Side-chain preferences of a minibinder against ribosome-binding factor A

A leucine on a loop of ribosome-binding factor A, from Eubacteriales, meets both helices of the 69-residue minibinder studied here. All structures and outcomes described below are computed predictions, and none comes from an experiment.

Target sequence: MANHRQERINEDAKRAISEIVRELKDPRIPTMCTVTAVHITPDLKFAKVFVSILDSQEVQQKAIKALVSASGYVRRELAHKIDLRNTPQINFVLDNSIEHGTHIAKLINQVCKDSDE

Starting binder sequence: MSEQDKKDLAKAIRHLFAFLRDNPDPSEKVLRKARRIVRALRAVADEEFQKELRRLERIIERELRRKNQ

Folding the sequences together gives this model.
């Protein structure tokens, strides 16, 4: 059976974290950075936050480092936006749905480098 | 296209639609980057992906026209 309370908590957190990430000013975080899923543990101690970045591999790696370094800020902002008994510790991970080194990945990488101009 | 290329392309298309849905007023710079990606994907994509890629391109072009008026 589906856990509707857990799903709603995850969806509410996803919306809130997406808004917080969109407002981050770190230049390492690219514009096409999307929170794709948030999984909060039932005890509310941890949130795994999946992020998709449609940009070069280099930008993806720099962006995840920036997001990880911002985890404390994101946690504090999350506490202001949703009504949870405990605010979870934030763990950002890349949603690497496009396999590294493939033809499509190389094409996206090249296009994103050219777009700097 | 290889089977891996098809999987990656489907994922890229899905992410582009999700991005546009979740960000209803992207900047012109973002829209131009998305357009370049979509056009590059169209150049290599098998026929089965072209309808969705054309739809993405039309959405992006409409948003760009709105910002340039």
């Amino acid at each position: 059976m589906a856990n509707h309370r857990q799903e709603r908590i995850n969806e509410d957190a996803k919306r809130a974290i997406s808004e917080i990430v969109r407002e981050l000013k770190d230049p390492r975080i690219p514009t096409m950075c999307t929170v794709t899923a948030v999984h909060i543990t039932p005890d509310l101690k941890f949130a795994k936050v999946f992020v998709s970045i449609l940009d070069s591999q280099e930008v993806q790696q720099k962006a995840i480092k920036a997001l990880v370094s911002a985890s404390g800020y994101v946690r504090r902002e999350l506490a202001h936006k949703i009504d949870l008994r405990n605010t979870p510790q934030i763990n950002f991970v890349l949603d690497n749905s496009i396999e590294h080194g493939t033809h499509i990945a190389k094409l996206i990488n090249q296009v994103c480098k050219d777009s700097d101009e | 296209m290889s089977e891996q290329d098809k999987k990656d392309l489907a994922k890229a298309i899905r992410h582009l639609f999700a991005f546009l849905r979740d960000n209803p007023d992207p900047s012109e710079k973002v829209l131009r980057k998305a357009r370049r990606i979509v056009r590059a994907l169209r150049a290599v994509a098998d026929e089965e992906f072209q309808k969705e890629l054309r739809r993405l391109e039309r959405i992006i072009e409409r948003e760009l026209r709105r910002k340039n008026q």

That leucine, Leu54, initially lies against Leu16 in the binder's first helix and Ile37 in its second. Nearby, the target's Thr31 and Met32 offer another loop surface, while a largely helical stretch from Ser97 onward presents Ile98, Ile104 and Leu107. Each candidate makes one mutation in the baseline, meaning the best design so far, and is compared with it.

The first candidate, L9Y in the first helix, decreases predicted affinity sharply. Leucine only grazes the target's Ile104, and with tyrosine the binder can no longer be placed reliably on the target. The larger ring may disturb the binder's own packing, but there are no dependable new contacts to support that reading.

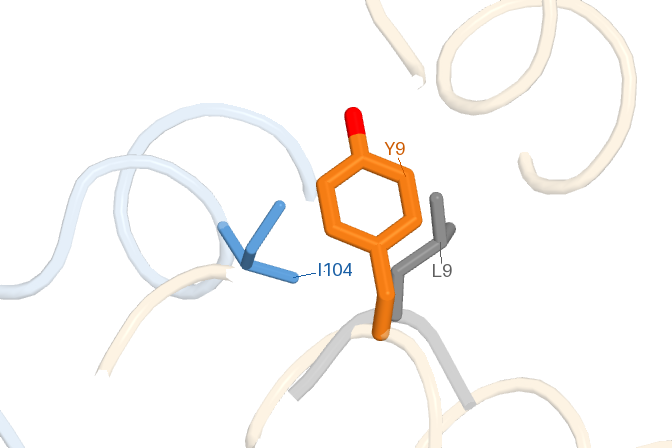
L9Y beside the target's Ile104, with the old side chain in gray, the new one in orange and the target residue in blue. In every panel, a dashed line is a polar contact in that particular model; the text goes by what most predictions agree on, which may be fewer bonds.

Predicted affinity increases with A12V, a turn further along the helix. Alanine scarcely reaches the target's Ile98 and Ile108, whereas valine rests against both and against Leu54. Its added methyl groups probably fill a hydrophobic gap, outweighing the loss of contact with the target's Cys112 and of some packing on Leu107. Val12 enters the baseline.

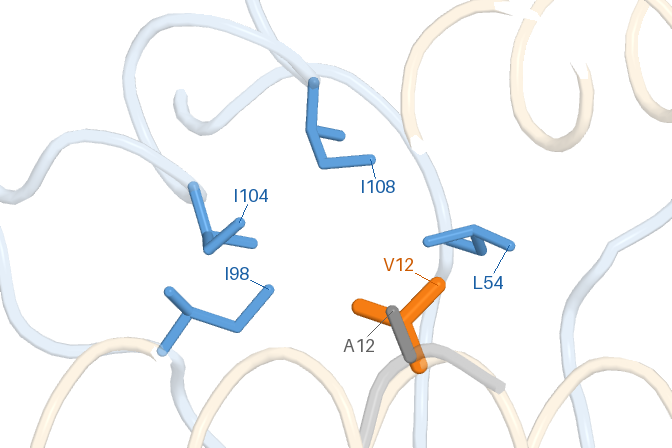
A12V among the target's Leu54, Ile98, Ile104 and Ile108.

In the second helix, I37M decreases predicted affinity. Methionine keeps isoleucine's contact with the target's Leu54 and extends to Ile108 and Val111, so the contacts alone do not account for the decline. A long, flexible chain may fit this space less well than a compact, branched one. Ile37 stays.

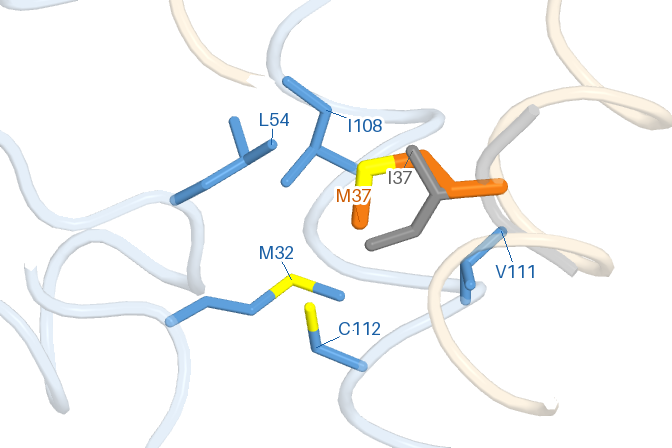
I37M with the target's Met32, Leu54, Ile108, Val111 and Cys112.

Q4D, near the binder's amino terminus, leaves predicted affinity about the same. Glutamine lies against the target's Glu99, while the shorter aspartate only brushes Thr102. The binder's Asp5 gains a hydrogen bond to the backbone of the target's His103, but the second helix loses some packing. These shifts may cancel, and the baseline stands.

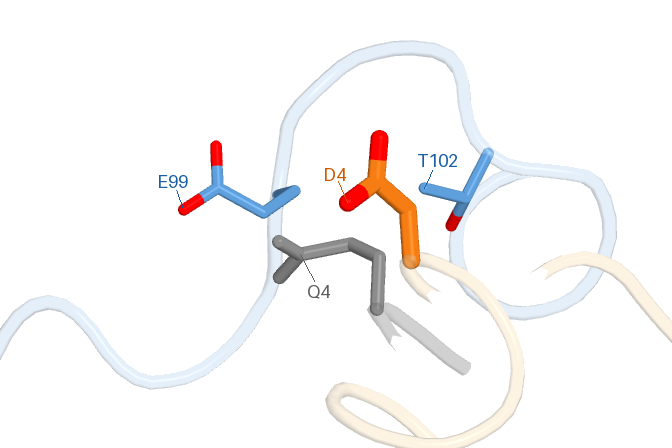
Q4D near the target's Glu99 and Thr102.

With K11R in the first helix, predicted affinity decreases. Both side chains are positive and hydrogen-bond to the backbone of the target's Ser97, although packing moves from Asn96 to Ser97. The cost may arise nearby, since the binder's Val12 parts from the target's Ile98 and the binder's Asp8 loses its bond to the backbone of the target's Glu99. Lysine is retained.

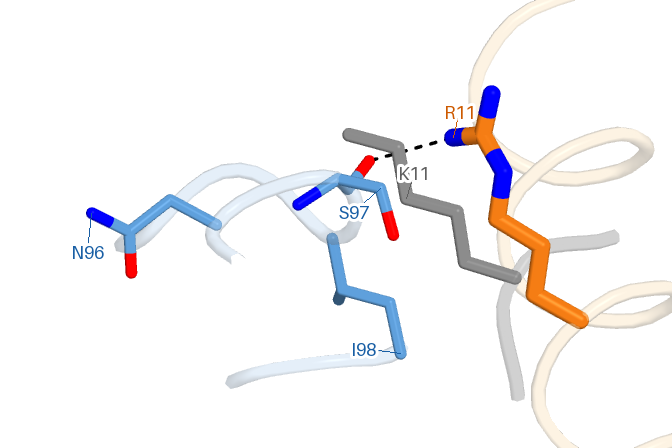
K11R alongside the target's Asn96, Ser97 and Ile98.

L9A produces no appreciable change in predicted affinity and is not adopted. Alanine, like leucine, makes only glancing contact with the target's Ile104. Taken with the tyrosine result, this suggests that position 9 contributes little directly but has limited room for a large ring.

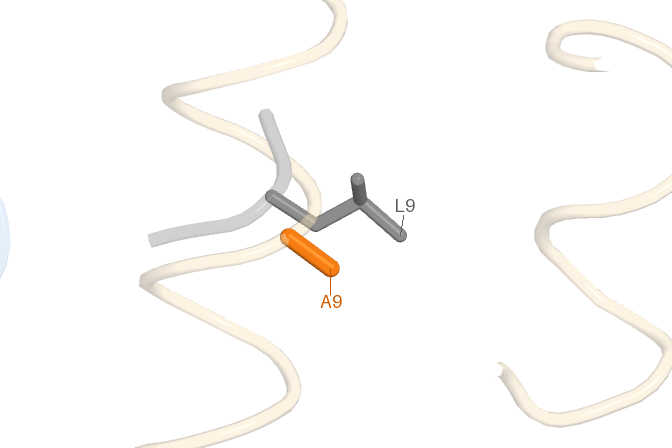
L9A on the binder, with no target residue close enough to be drawn.

Predicted affinity holds steady with R36L in the second helix. Arginine forms a salt bridge with the target's Asp114 and a hydrogen bond to the Val111 backbone, while leucine merely skims Val111 and Ser115. Such polar links may be worth little where water competes for them, or renewed packing against the target's Cys112 and Leu107 may compensate. The baseline keeps Arg36.

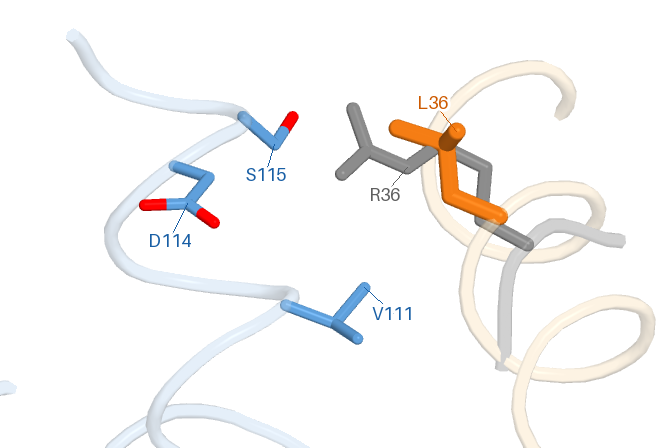
R36L facing the target's Val111, Asp114 and Ser115.

A40K, one turn along, brings a decrease in predicted affinity. Alanine sits against the target's Leu107, and lysine reaches Val111 as well. Both partners are hydrophobic and offer nothing to a positive charge, which plausibly explains the preference for alanine. The mutation is set aside.

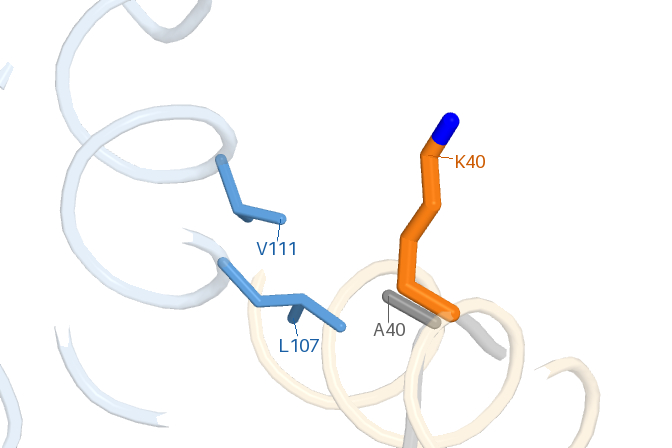
A40K against the target's Leu107 and Val111.

For Q4K, predicted affinity is essentially unchanged. Lysine preserves glutamine's contact with the target's Glu99 and adds a salt bridge to it. At the end of a helix this pair is probably well solvated, so pairing the charges would return little. Gln4 remains.

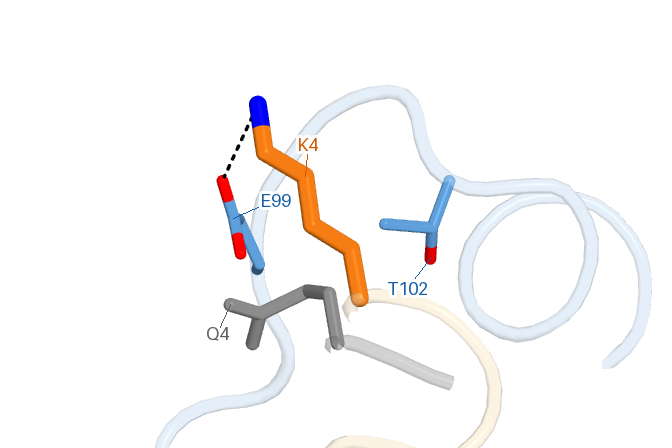
Q4K near the target's Glu99 and Thr102.

K33Y in the second helix causes a large decrease in predicted affinity. Lysine lies along the target's Met32 and Cys112 and forms salt bridges with Asp55 and Asp116. Tyrosine retains that packing and adds Val111, but carries no charge to pair with the aspartates. Losing those pairings is the likely cause, and Lys33 is kept.

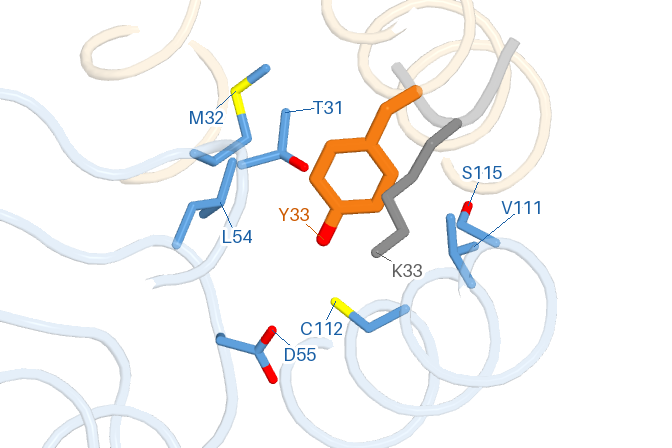
K33Y amid target residues including Met32, Asp55, Val111 and Cys112.

H15L, in the first helix, increases predicted affinity. Histidine hydrogen-bonds to the target's Thr34, Ser52 and Met32 backbone, and rests on Ser52, Ile53 and Leu54. Leucine gives up the hydrogen bonds and settles against Thr34, Ser52 and Leu54, while the binder's Ala34 comes into contact with the target's Met32. Histidine's bonds may not have repaid the cost of removing its polar ring from water, so a nonpolar side chain can suit this strand surface despite its hydroxyl groups. Leu15 is carried forward with Val12.

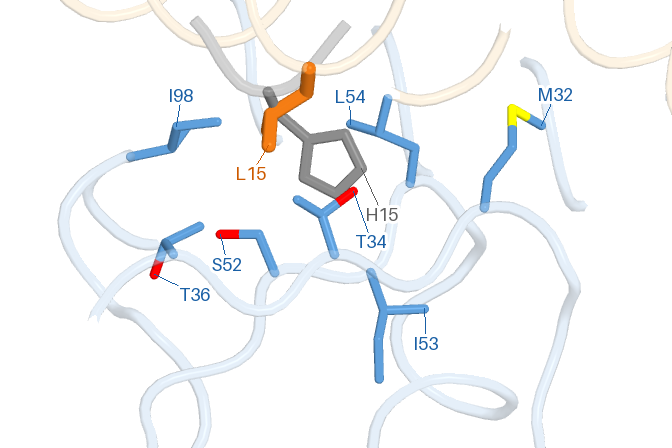
H15L over target residues including Met32, Thr34, Ser52 and Leu54.

Earlier in the same helix, D8I leaves predicted affinity roughly level. Aspartate contacts the target's Ile98 and Ile104 and hydrogen-bonds to Thr102. Isoleucine exchanges that bond for broader packing that takes in Glu99 and Thr102. The trade appears even, and the baseline is unaltered.

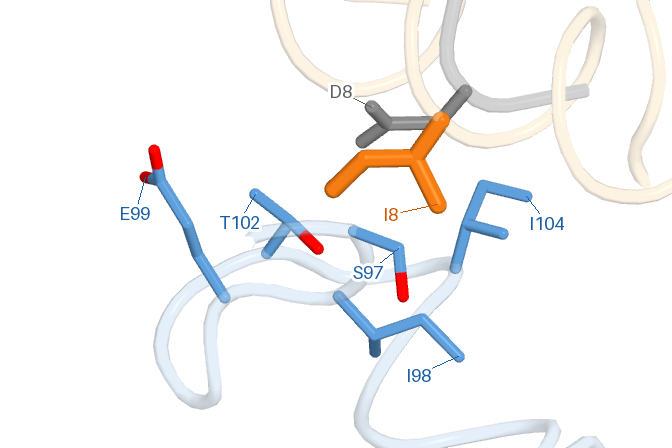
D8I with the target's Ser97, Ile98, Glu99, Thr102 and Ile104.

Predicted affinity decreases when A34S is made in the second helix. Alanine sits against the target's Met32, but serine hardly reaches it, and the binder's Lys33 also loses contact with that methionine. A hydroxyl group seems poorly suited to this nonpolar junction, so Ala34 stays.

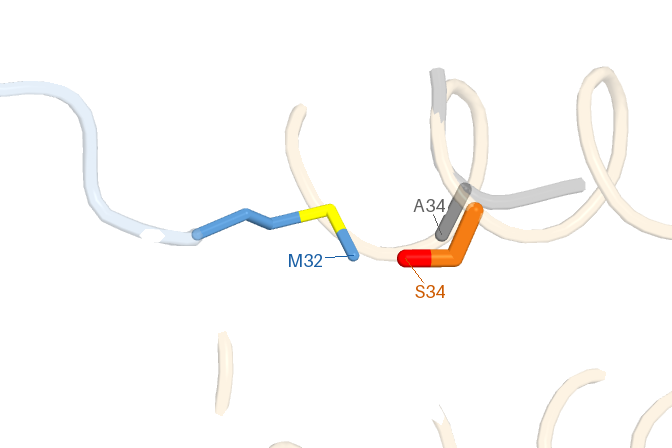
A34S beside the target's Met32.

K11N makes little difference to predicted affinity and is not carried forward. Asparagine maintains the hydrogen bond to the backbone of the target's Ser97 without lysine's packing on that residue. Neither a long chain nor a positive charge appears necessary here.

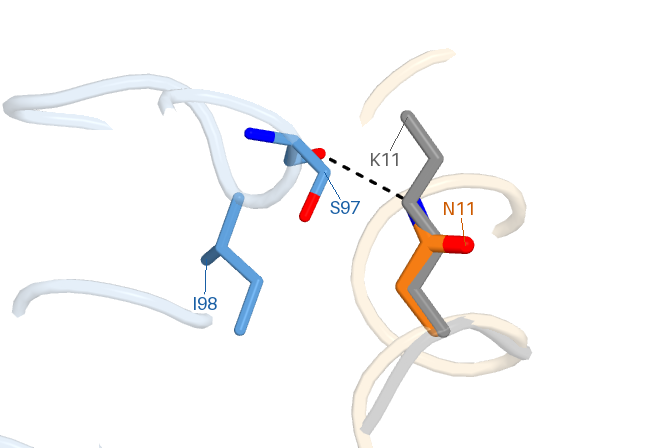
K11N next to the target's Ser97 and Ile98.

With Q4E, predicted affinity stays close to the baseline. Where glutamine rested on the target's Glu99, glutamate places a like charge nearby. New hydrogen bonds from the binder's Asp5 to the target's backbone may offset the repulsion, although the similar results for aspartate and lysine suggest that charge simply matters little here. Glutamine is retained.

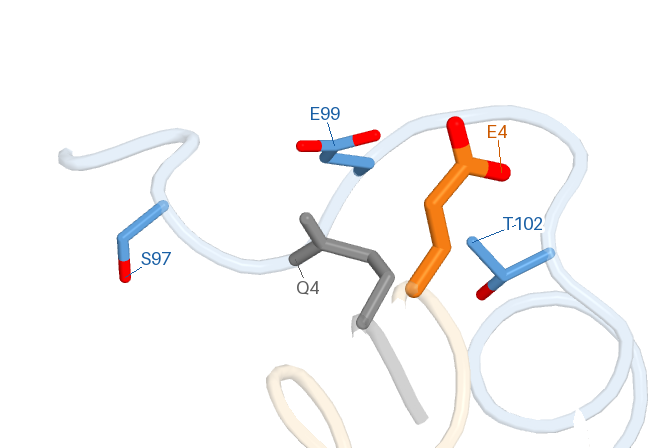
Q4E near the target's Ser97, Glu99 and Thr102.

I37Y decreases predicted affinity steeply. Isoleucine contacts the target's Cys112 in this baseline, while tyrosine also spreads over Met32, Leu54, Ile108 and Val111 and hydrogen-bonds to the Leu54 backbone. However, the binder's Leu15 separates from the target's Leu54, and the binder's Lys33 loses the target's Met32 and Asp116. The ring probably wins its contacts by displacing its neighbors. As with methionine, reaching more of the target does not mean a better fit, and Ile37 remains.

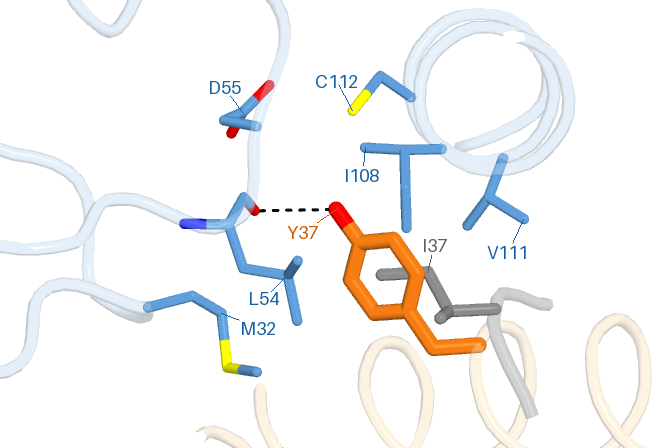
I37Y among the target's Met32, Leu54, Asp55, Ile108, Val111 and Cys112.

D8A yields an increase in predicted affinity. Alanine keeps aspartate's contacts with the target's Ile98 and Ile104 while forgoing the hydrogen bond to Thr102. The binder's Asp5 now bonds to the backbone of that threonine and meets the target's Gly101, and the binder's Gln4 shifts from the target's Glu99 to His100. Isoleucine also removed the charge but brought no gain, so small size probably matters, perhaps by letting this end of the helix settle against the target. Ala8 joins the baseline.

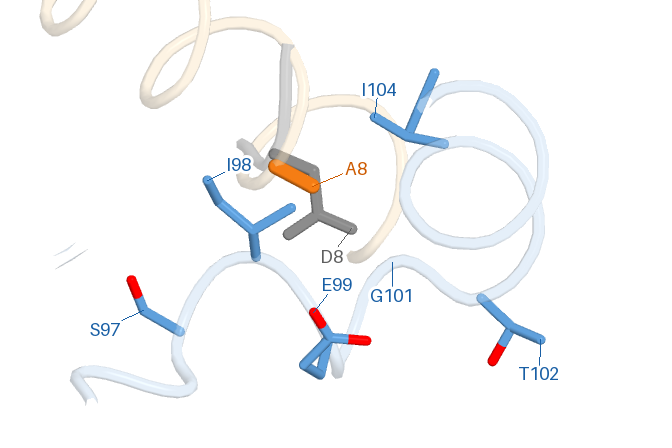
D8A with target residues including Ile98, Gly101, Thr102 and Ile104.

At the far end of the first helix, D22Q decreases predicted affinity. The binder's aspartate forms a salt bridge with the target's Arg22, which neutral glutamine only brushes. The recently gained contacts of the binder's Gln4 and Asp5 also disappear, so the missing charge pair is a likely cause but perhaps not the only one. Asp22 is kept.

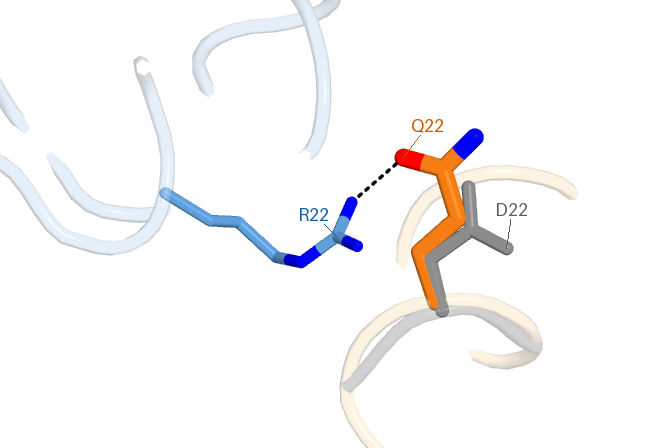
D22Q opposite the target's Arg22.

K11Y leaves predicted affinity much as it was. Lysine by now forms a salt bridge with the target's Asp95, hydrogen-bonds to Ser97 and touches Ile98. Tyrosine lies along the same residues and hydrogen-bonds to Asp95. The salt bridge to the target's Arg22 is also lost, which suggests either that the ring compensates or that this bridge is not decisive alone. The mutation is not adopted.

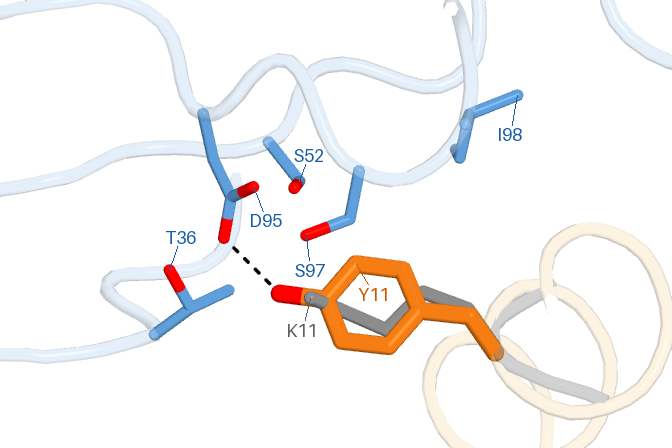
K11Y with the target's Thr36, Ser52, Asp95, Ser97 and Ile98.

The best design overall combines A12V, H15L and D8A. Its predicted affinity shows a large increase over the starting binder, and its interface is modelled with confidence.

Final binder sequence: MSEQDKKALAKVIRLLFAFLRDNPDPSEKVLRKARRIVRALRAVADEEFQKELRRLERIIERELRRKNQ

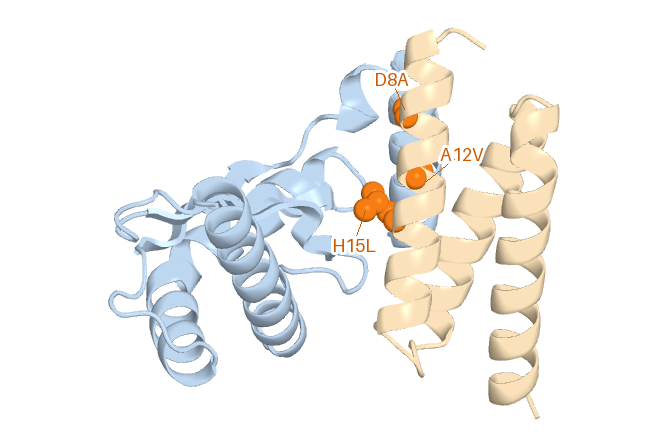
The whole final complex, with the target in pale blue, the binder in pale orange and the side chains changed by D8A, A12V and H15L as orange spheres.

For this target, the predictions favor a nonpolar binding face with closely matched side-chain sizes. On the binder's first helix, that means a small alanine at position 8 against the target's Ile98 and Ile104, valine at 12 among Leu54, Ile98 and Ile108, and leucine at 15 over Thr34, Ser52 and Leu54. On the second helix, they favor alanine at 34 beside the target's Met32, a compact isoleucine at 37 near Cys112, and alanine at 40 against Leu107. The binder's Asp5, Leu16 and Phe19 also sit in the interface, but no mutation tests them.

Charge is favored at particular places: lysine at binder position 33 between the target's Asp55 and Asp116 and, less strongly, aspartate at 22 opposite the target's Arg22. Binder positions 4 and 36 tolerate the replacements tried, and position 11 accepts asparagine or tyrosine, though not arginine. The predictions argue against tyrosine at 9, 33 or 37, methionine at 37, serine at 34 and lysine at 40, and more broadly against adding contacts or hydrogen bonds at the expense of the surrounding fit.